The target was the homolog to phage PhiH1 repressor protein from Halobacterium salinarum.

Target sequence: MFPIDYHILEFYEDHDIQASPKIVAANIDYDRQYTGRRLKALAEAGLFKREGDGIYSLSDLGRGFLSGEVDPNELEE

Starting antibody Fv, numbered sequentially along each chain: VH: EVQLVESGGGLVQPGGSLRLSCAASGYISSYSSIHWVRQAPGKGLEWVARVKLSDGETSYNQKFKGRFTLSVDNSKNTAYLQMNSLRAEDTAVYYCARGTMRWWGQGTLVTVSS VL: DIQMTQSPSSLSASVGDRVTITCRSSQSIIIANLFDALHWYQQKPGKAPKLLIYTADRLQSGVPSRFSGSGSGTDFTLTISSLQPEDFATYFCSQAKSFPLTFGQGTKVEIK

Predicted complex (target, then binder):
């Protein structure tokens, strides 16, 4: 996990939103391309869902991870 | 504020049985699990098992499989650790823990002696 | 099974000292190429363990900022930047990558 990953996760949790990497990057003050790469990696781990057209939302696993309820071995590689 | 309460510890003879309970309160998700961890007097921590509260899915430390069995009453958010064929080396404080061992109960003492 | 080895087994230090405790896993405990499933606990006599650090470097809510965690893969460190009298305790690391979950043997910190 990189520092940006926590900012991404917290942004989606705080706003309960579907958003593109462009929107996320603007709100957490990070580079758009970097934010997009991290969102892709986090989605591949199961923490986000892809809604189509470059839009992401926090998955149920992602919410459980943020709340501290998910055992680490529940996450996909 | 304690969100986990263990009970059921006590003195038991070798070969005997006890059932421990862990009552959980607060937010419960489909991923919520109760872990049991034990600590013999003056010793370190040893993970025993875990159970998911929503569906009863279990994972055991193989050391205890066959003697220890977990179950759940998800209507009460309570996990049970059934301990059979107890031995002197099972003497320990038994903790339940939640949220990948983020929150711990106070522990309940199990003493196995003749 | 993943073995967790802590060092040292015990130490004595003065109030204000910087203290480091190390934990090594027998194999990598990284999850999903994202984070290390390594946790640090403090335990005082007669009490349950208390989580200090989760996922190697994240401070648990309510834990003083003098505690920090670092490391990745197999080698991890807990640091207390300025030891306080209330930090007298035993510290454990644990891995949560795979079952059975396992703990280091503990490090007892005594204050001179």
């Amino acid at each position: 996990m990189f520092p940006i990953d926590y900012h991404i996760l917290e942004f989606y949790e705080d706003h309960d939103i579907q958003a593109s990497p462009k929107i996320v990057a603007a709100n957490i003050d990070y580079d758009r391309q970097y934010t997009g790469r991290r969102l892709k990696a986090l989605a591949e781990a199961g923490l986000f869902k892809r809604e189509g057209d470059g839009i992401y939302s926090l998955s149920d696993l992602g919410r459980g991870f943020l709340s501290g309820e998910v055992d680490p071995n529940e996450l996909e590689e | 504020e304690v969100q986990l309460v263990e009970s059921g510890g006590g003195l038991v003879q070798p070969g005997g049985s006890l059932r421990l309970s862990c009552a959980a309160s607060g937010y419960i998700s489909s991923y919520s699990s109760i872990h049991w961890v034990r600590q013999a007097p003056g010793k370190g921590l040893e993970w025993v098992a875990r159970v998911k509260l929503s569906d009863g899915e279990t994972s055991y430390n193989q050391k205890f499989k066959g003697r220890f069995t977990l179950s759940v009453d998800n209507s009460k958010n309570t996990a049970y650790l059934q301990m059979n064929s107890l031995r002197a080396e099972d003497t320990a404080v038994y903790y339940c823990a939640r949220g990948t061992m983020r929150w711990w109960g106070q522990g309940t003492l199990v003493t196995v002696s003749s | 099974d993943i073995q967790m080895t802590q060092s040292p087994s015990s130490l004595s230090a003065s109030v204000g000292d910087r203290v480091t405790i190390t934990c090594r896993s027998s194999q990598s405990i990284i999850i999903a190429n994202l984070f290390d499933a390594l946790h640090w606990y403090q335990q005082k006599p007669g009490k349950a363990p208390k989580l200090l650090i989760y996922t190697a470097d994240r401070l648990q809510s309510g834990v003083p900022s003098r505690f920090s965690g670092s490391g990745s893969g197999t080698d991890f460190t807990l640091t207390i930047s300025s030891l306080q009298p209330e930090d007298f305790a035993t510290y454990f690391c644990s891995q949560a990558k795979s079952f059975p979950l396992t703990f280091g043997q503990g490090t007892k910190v005594e204050i001179k």

All structures and outcomes here were predicted by computer, not measured.

The first candidate was light-chain I30S+R58N+F99Y. Ile30 had no steady contact, Arg58 lay against target Tyr6 and formed a salt bridge with Glu10, and Phe99 touched target Asn73. So here's the deal with this variant: it was predicted to bind worse. No reliable pose emerged. Losing the charge pair with Glu10 may have contributed, and the starting design remained the template.

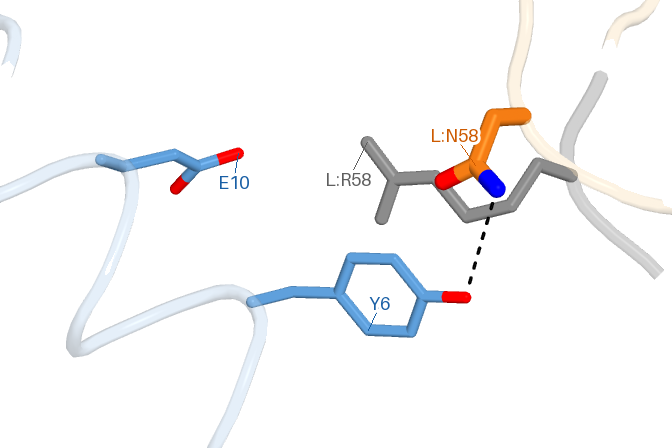
Light-chain R58N near target Tyr6 and Glu10, with the old side chain gray, the new one orange and target residues blue. These views use one predicted model apiece and draw its polar contacts as dashes; some don't hold up in repeat predictions, and the text doesn't count them.

Next came heavy-chain G99Y+W103Y with light-chain L34N. Gly99 and Trp103 only grazed the area around target Gly68 and Glu69. Leu34, in CDR-L1, made a backbone hydrogen bond with target Met1 and rested against Met1, Leu42 and Ala45. The variant probably bound worse, going by the prediction, and its placement was uncertain. A polar asparagine would plausibly suit that greasy patch poorly, though the heavy-chain replacements could also have mattered.

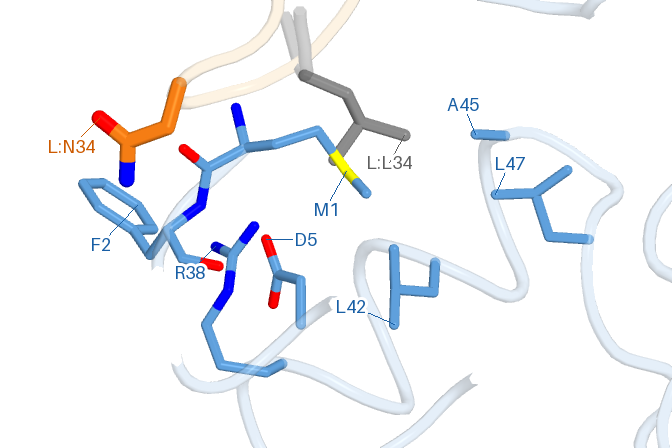
Light-chain L34N overlaid on the template's pose, near target Met1, Leu42 and Ala45.

Heavy-chain R50K+T100D was paired with light-chain Y54W. Arg50 formed salt bridges with target Asp71 and Glu74, Thr100 sat against target Asp71 and Pro72, and the framework residue Tyr54 had no lasting contact. These replacements were expected to raise affinity, and the candidate became the template.

Lys50 kept the bridge to Asp71. Asp100, in CDR-H3, touched target Gly68 and Pro72 and made a backbone hydrogen bond with Gly68. Trp54 reached target Phe65 and Leu66, while heavy-chain Arg102 gained a hydrogen bond to the Leu66 backbone. The larger ring may have helped by covering hydrophobic surface, but its share could not be separated.

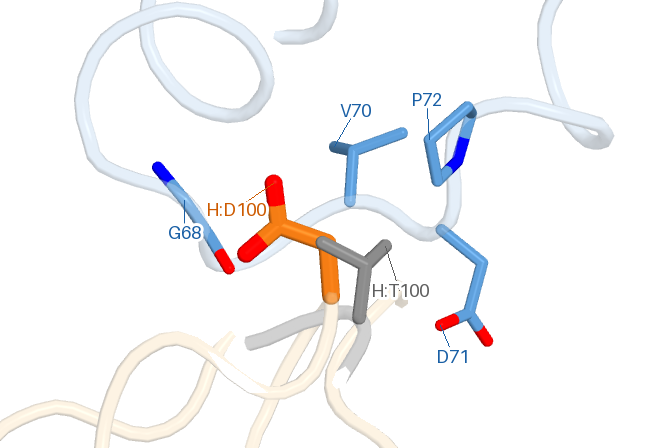
Heavy-chain T100D beside target Gly68, Val70, Asp71 and Pro72.

The following candidate combined heavy-chain K52H with light-chain N33G+L34F. Lys52 paired with target Glu74, Asn33 had no steady partner, and Leu34 occupied the target's Met1 patch. The modelled verdict was much weaker binding, with no dependable pose. Histidine is mostly uncharged at neutral pH and may have given up the salt bridge, while glycine could have loosened CDR-L1.

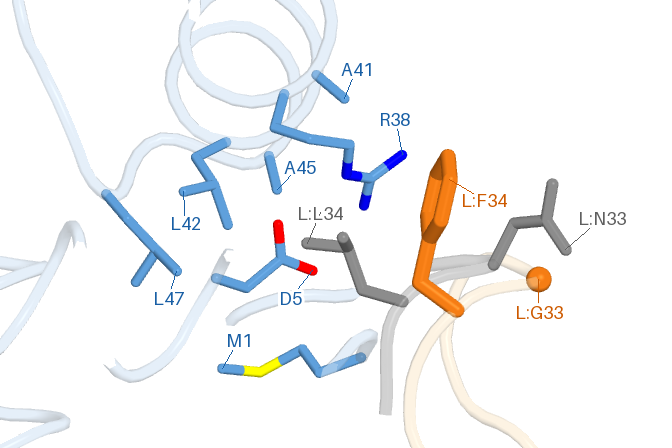
Light-chain N33G+L34F overlaid on the template's pose, near target Met1, Leu42 and Ala45.

Light-chain I31V+L34F+A96L followed. Ile31 touched target Pro72, Asn73, Leu75 and Glu76, Leu34 lay on target Met1, Leu42 and Ala45, and Ala96 in CDR-L3 met target Pro72. This variant probably bound better, according to the model, and took over as the template.

Val31 retained only Glu76. Phe34 kept the backbone bond to Met1 and lay among target Met1, Asp5, Leu42, Leu47 and Phe65. Leu96 stayed on Pro72, and its backbone hydrogen-bonded to Asn73. Fuller hydrophobic packing was a plausible reason. Since L34F appeared here too, it evidently did not doom the previous candidate by itself.

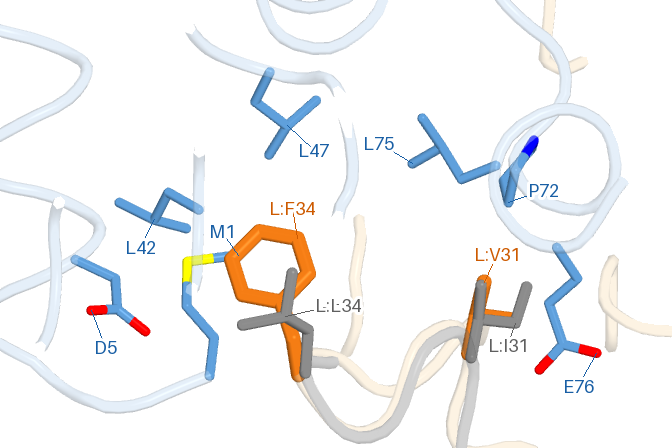
Light-chain I31V+L34F with target Met1, Leu42, Leu47, Pro72 and Glu76.

Heavy-chain R102V was then tried with light-chain F35L+R58A. Arg102 hydrogen-bonded to the backbone of target Leu66 and Ser67, Phe35 contacted target Met1, Phe65, Pro72 and Leu75, and Arg58 held target Tyr6 and Glu10. The set was expected to lower affinity sharply, and no trustworthy pose was found. Neither valine nor alanine can supply an arginine's polar contacts, which may explain the drop, and F35L could not be judged separately.

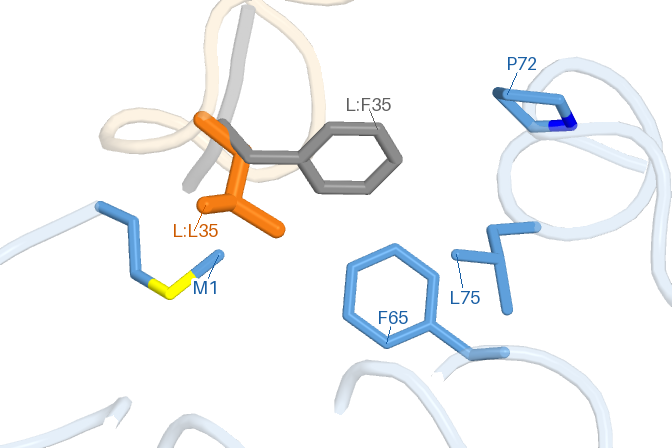
Light-chain F35L overlaid on the template's pose, among target Met1, Phe65, Pro72 and Leu75.

Heavy-chain D100T, on its own, restored the original threonine where Asp100 had touched target Gly68 and Pro72. Here's the deal with D100T: predicted binding was far worse. Yet Thr100 kept the backbone bond to Gly68 and added hydrogen bonds to target Val70 and Asp71. Heavy-chain Trp103 lost Gly68 and light-chain Leu96 lost its bond to Asn73, but the contacts did not really explain so large a fall. Aspartate was clearly preferred in this template, despite the acidic target residues nearby.

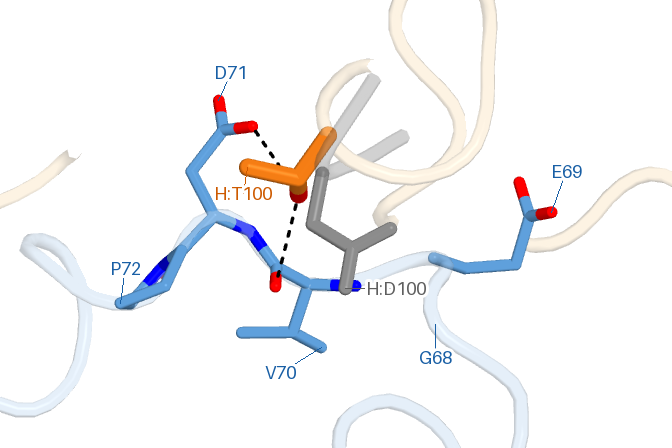
Heavy-chain D100T along target Gly68 to Pro72.

Another candidate joined heavy-chain D100S to light-chain F34P+F99L. Asp100 was bonded to target Gly68, Phe34 filled the target's Met1 patch, and Phe99 touched target Asn73. In the prediction it probably bound much worse, and it had no convincing pose. Proline lacks both an aromatic ring and a backbone NH, so it may have disrupted the fit against Met1. The preferred aspartate was gone as well.

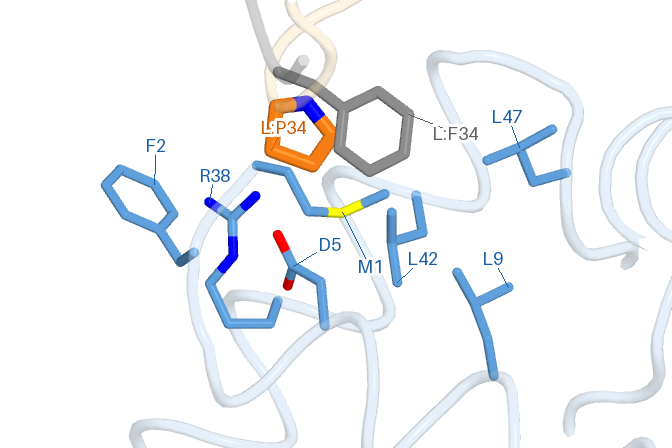
Light-chain F34P near target Met1, Asp5, Leu42 and Leu47.

Light-chain L96A was tested alone. Leu96 lay against target Pro72, with a backbone hydrogen bond to Asn73. The replacement was expected to lower affinity. Ala96 kept both interactions, although heavy-chain Asp100 lost touch with Pro72. The larger leucine presumably filled the space beside the proline more snugly, which suggested that A96L had contributed to the earlier gain.

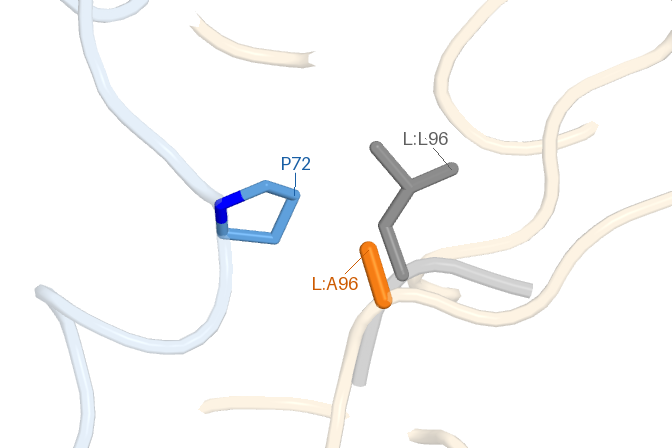
Light-chain L96A next to target Pro72.

Then came heavy-chain S32V+R102A with light-chain V31P. Ser32 hydrogen-bonded to target Glu69, Arg102 engaged the backbone of target Leu66 and Ser67, and Val31 touched target Glu76. The computed answer was far weaker binding, without a reliable placement. Both heavy-chain replacements removed hydrogen-bonding side chains, and proline may have reshaped CDR-L1, so several causes were possible.

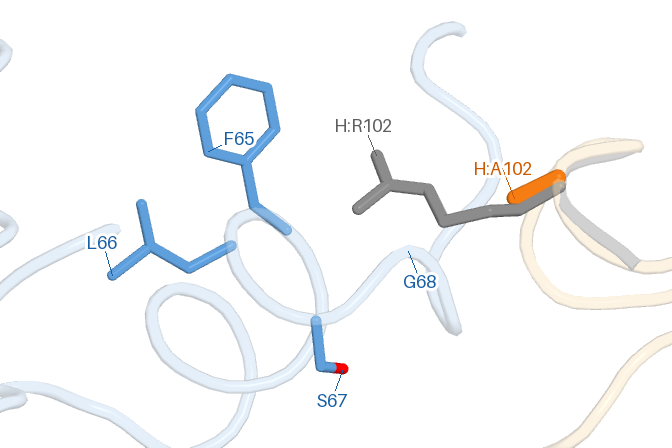
Heavy-chain R102A overlaid on the template's pose, beside target Phe65 to Gly68.

Heavy-chain G99Q+D100L was combined with light-chain T55D. Gly99 brushed target Gly68, Glu69 and Asp71, Asp100 met target Gly68 and Pro72, and Thr55 rested on target Phe65. This variant probably bound much worse, as modelled, and its pose was unresolved. Glutamine may have crowded the close approach of CDR-H3, position 100 again lost its aspartate, and a charge beside Phe65 could have been costly.

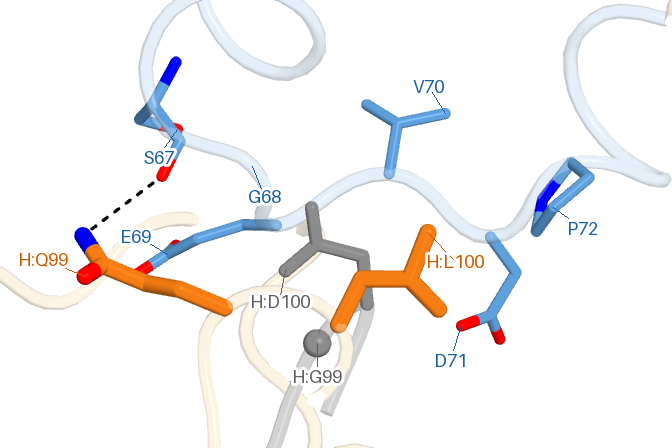
Heavy-chain G99Q+D100L along target Ser67 to Pro72.

The next combination was heavy-chain H35R with light-chain A37L+F99S. His35 hydrogen-bonded to target Asp71, Ala37 touched target Pro72, and Phe99 touched target Asn73. These replacements were expected to reduce affinity. Arg35 did form a salt bridge with Asp71 and a hydrogen bond to Asn73, and Leu37 stayed on Pro72. However, Ser99 made no steady contact, heavy-chain Ser32 lost target Glu69, and heavy-chain Lys50 lost a bridge it had in the template to target Glu74. The bulkier residues may have shifted the surrounding polar network.

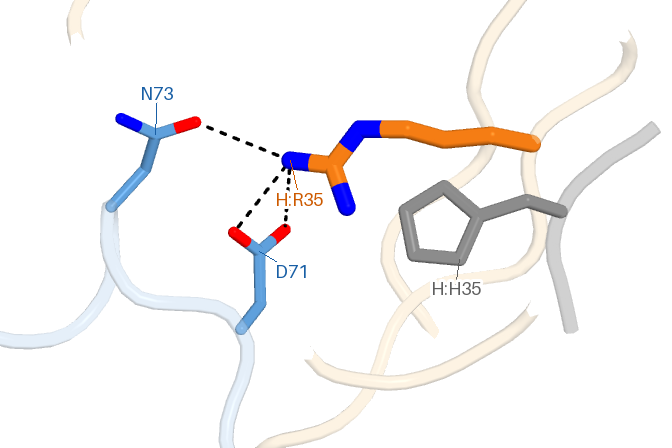
Heavy-chain H35R with target Asp71 and Asn73.

Heavy-chain S32G went in alongside light-chain A37I+K97R. Ser32 bonded to target Glu69, Ala37 met target Pro72, and Lys97 only skimmed target Asn73 and Glu76. So here's the deal with this one: it was predicted to bind far worse. Gly32 had no hydroxyl to offer Glu69, Ile37 remained on Pro72, and Arg97 hardly reached Asn73. As in the previous candidate, the Glu69 bond vanished and position 37 grew, and either might have been responsible.

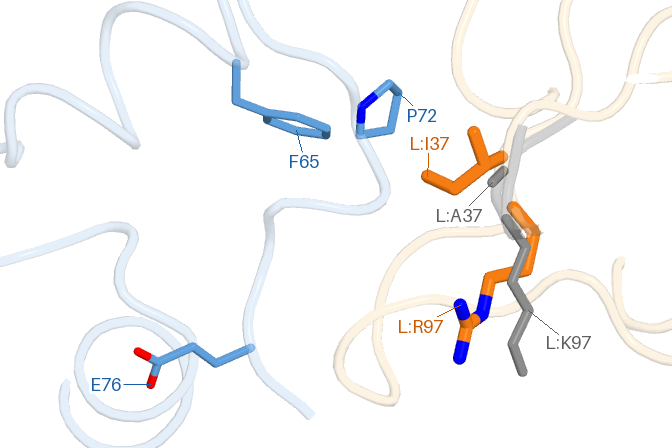
Light-chain A37I+K97R near target Phe65, Pro72 and Glu76.

Light-chain I30K+R58Y+L96F came next. Ile30 grazed target Glu76, Arg58 engaged target Tyr6 and Glu10, and Leu96 contacted target Pro72 and Asn73. By the model's account it probably bound much worse, and no credible pose appeared. Tyrosine could not replace the salt bridge to Glu10, and phenylalanine may have been too bulky beside Pro72.

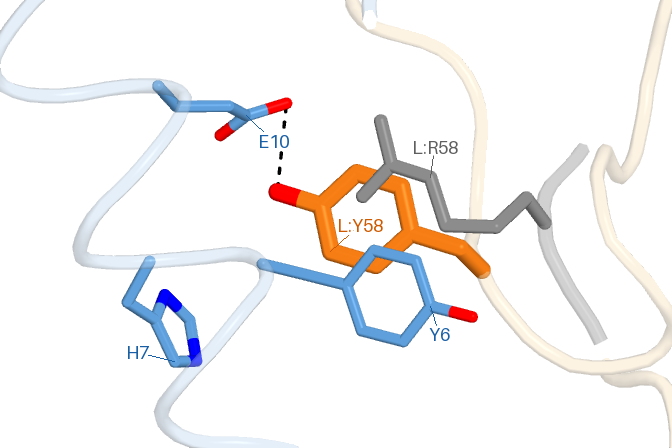
Light-chain R58Y near target Tyr6, His7 and Glu10.

Light-chain F35V was a single replacement in CDR-L1, where Phe35 touched target Met1, Phe65, Pro72 and Leu75. It was expected to raise affinity, and it became the template. Val35 kept Met1, Phe65 and Leu75 but released Pro72. Light-chain Val31 picked up Pro72, Ala32 reached Leu75, and the Lys97 backbone bonded to target Asn73. The smaller side chain may have let the loop settle better, although those same neighboring contacts had appeared with D100T and so could not be the whole explanation.

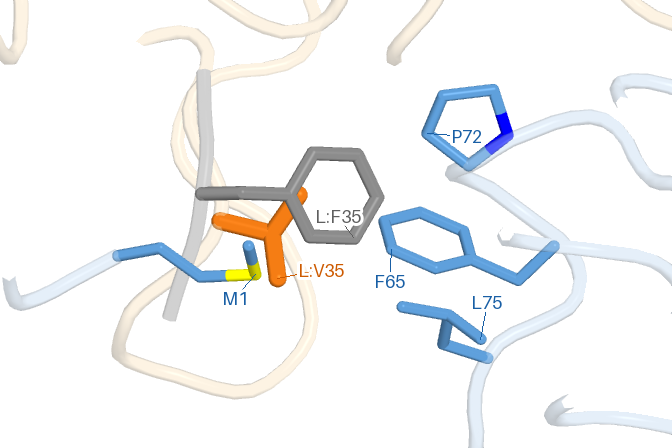
Light-chain F35V among target Met1, Phe65, Pro72 and Leu75.

That candidate was the best overall, with a confidently modelled interface and far better predicted binding than the start. It carried heavy-chain R50K+T100D and light-chain I31V+L34F+F35V+Y54W+A96L.

Final sequence: VH: EVQLVESGGGLVQPGGSLRLSCAASGYISSYSSIHWVRQAPGKGLEWVAKVKLSDGETSYNQKFKGRFTLSVDNSKNTAYLQMNSLRAEDTAVYYCARGDMRWWGQGTLVTVSS VL: DIQMTQSPSSLSASVGDRVTITCRSSQSIIVANFVDALHWYQQKPGKAPKLLIWTADRLQSGVPSRFSGSGSGTDFTLTISSLQPEDFATYFCSQLKSFPLTFGQGTKVEIK

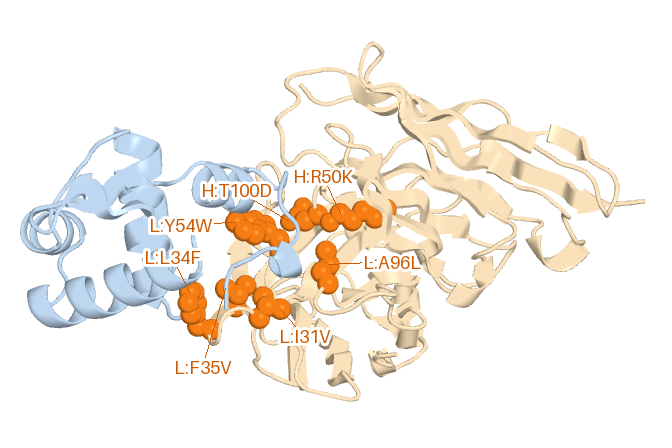
The whole final complex, with the target pale blue, the binder pale orange and side chains that differ from the start as orange spheres.

The predictions favored a polar heavy-chain face against the target's acidic stretch: Ser32 and Arg98 at target Glu69, His35 and Lys50 at Asp71, and Lys50 and Lys52 at Glu74. Heavy-chain Asp100 was preferred beside target Gly68. On the light chain they favored hydrophobic side chains of fitting size: Phe34 at target Met1 and Leu42, Val35 at Met1, Phe65 and Leu75, Trp54 at Phe65 and Leu66, and Leu96 at Pro72. Light-chain Arg58 supplied the positive charge for target Glu10.

Only heavy-chain Asp100 and light-chain Val35 and Leu96 were supported by single replacements. The combined ones argued more tentatively against removing heavy-chain Ser32, Lys52 or Arg102 or light-chain Arg58, against enlarging heavy-chain Gly99 or light-chain Ala37, and against a polar residue or proline at light-chain position 34. Extra hydrogen bonds or salt bridges to target Asp71 were not enough to improve predicted binding.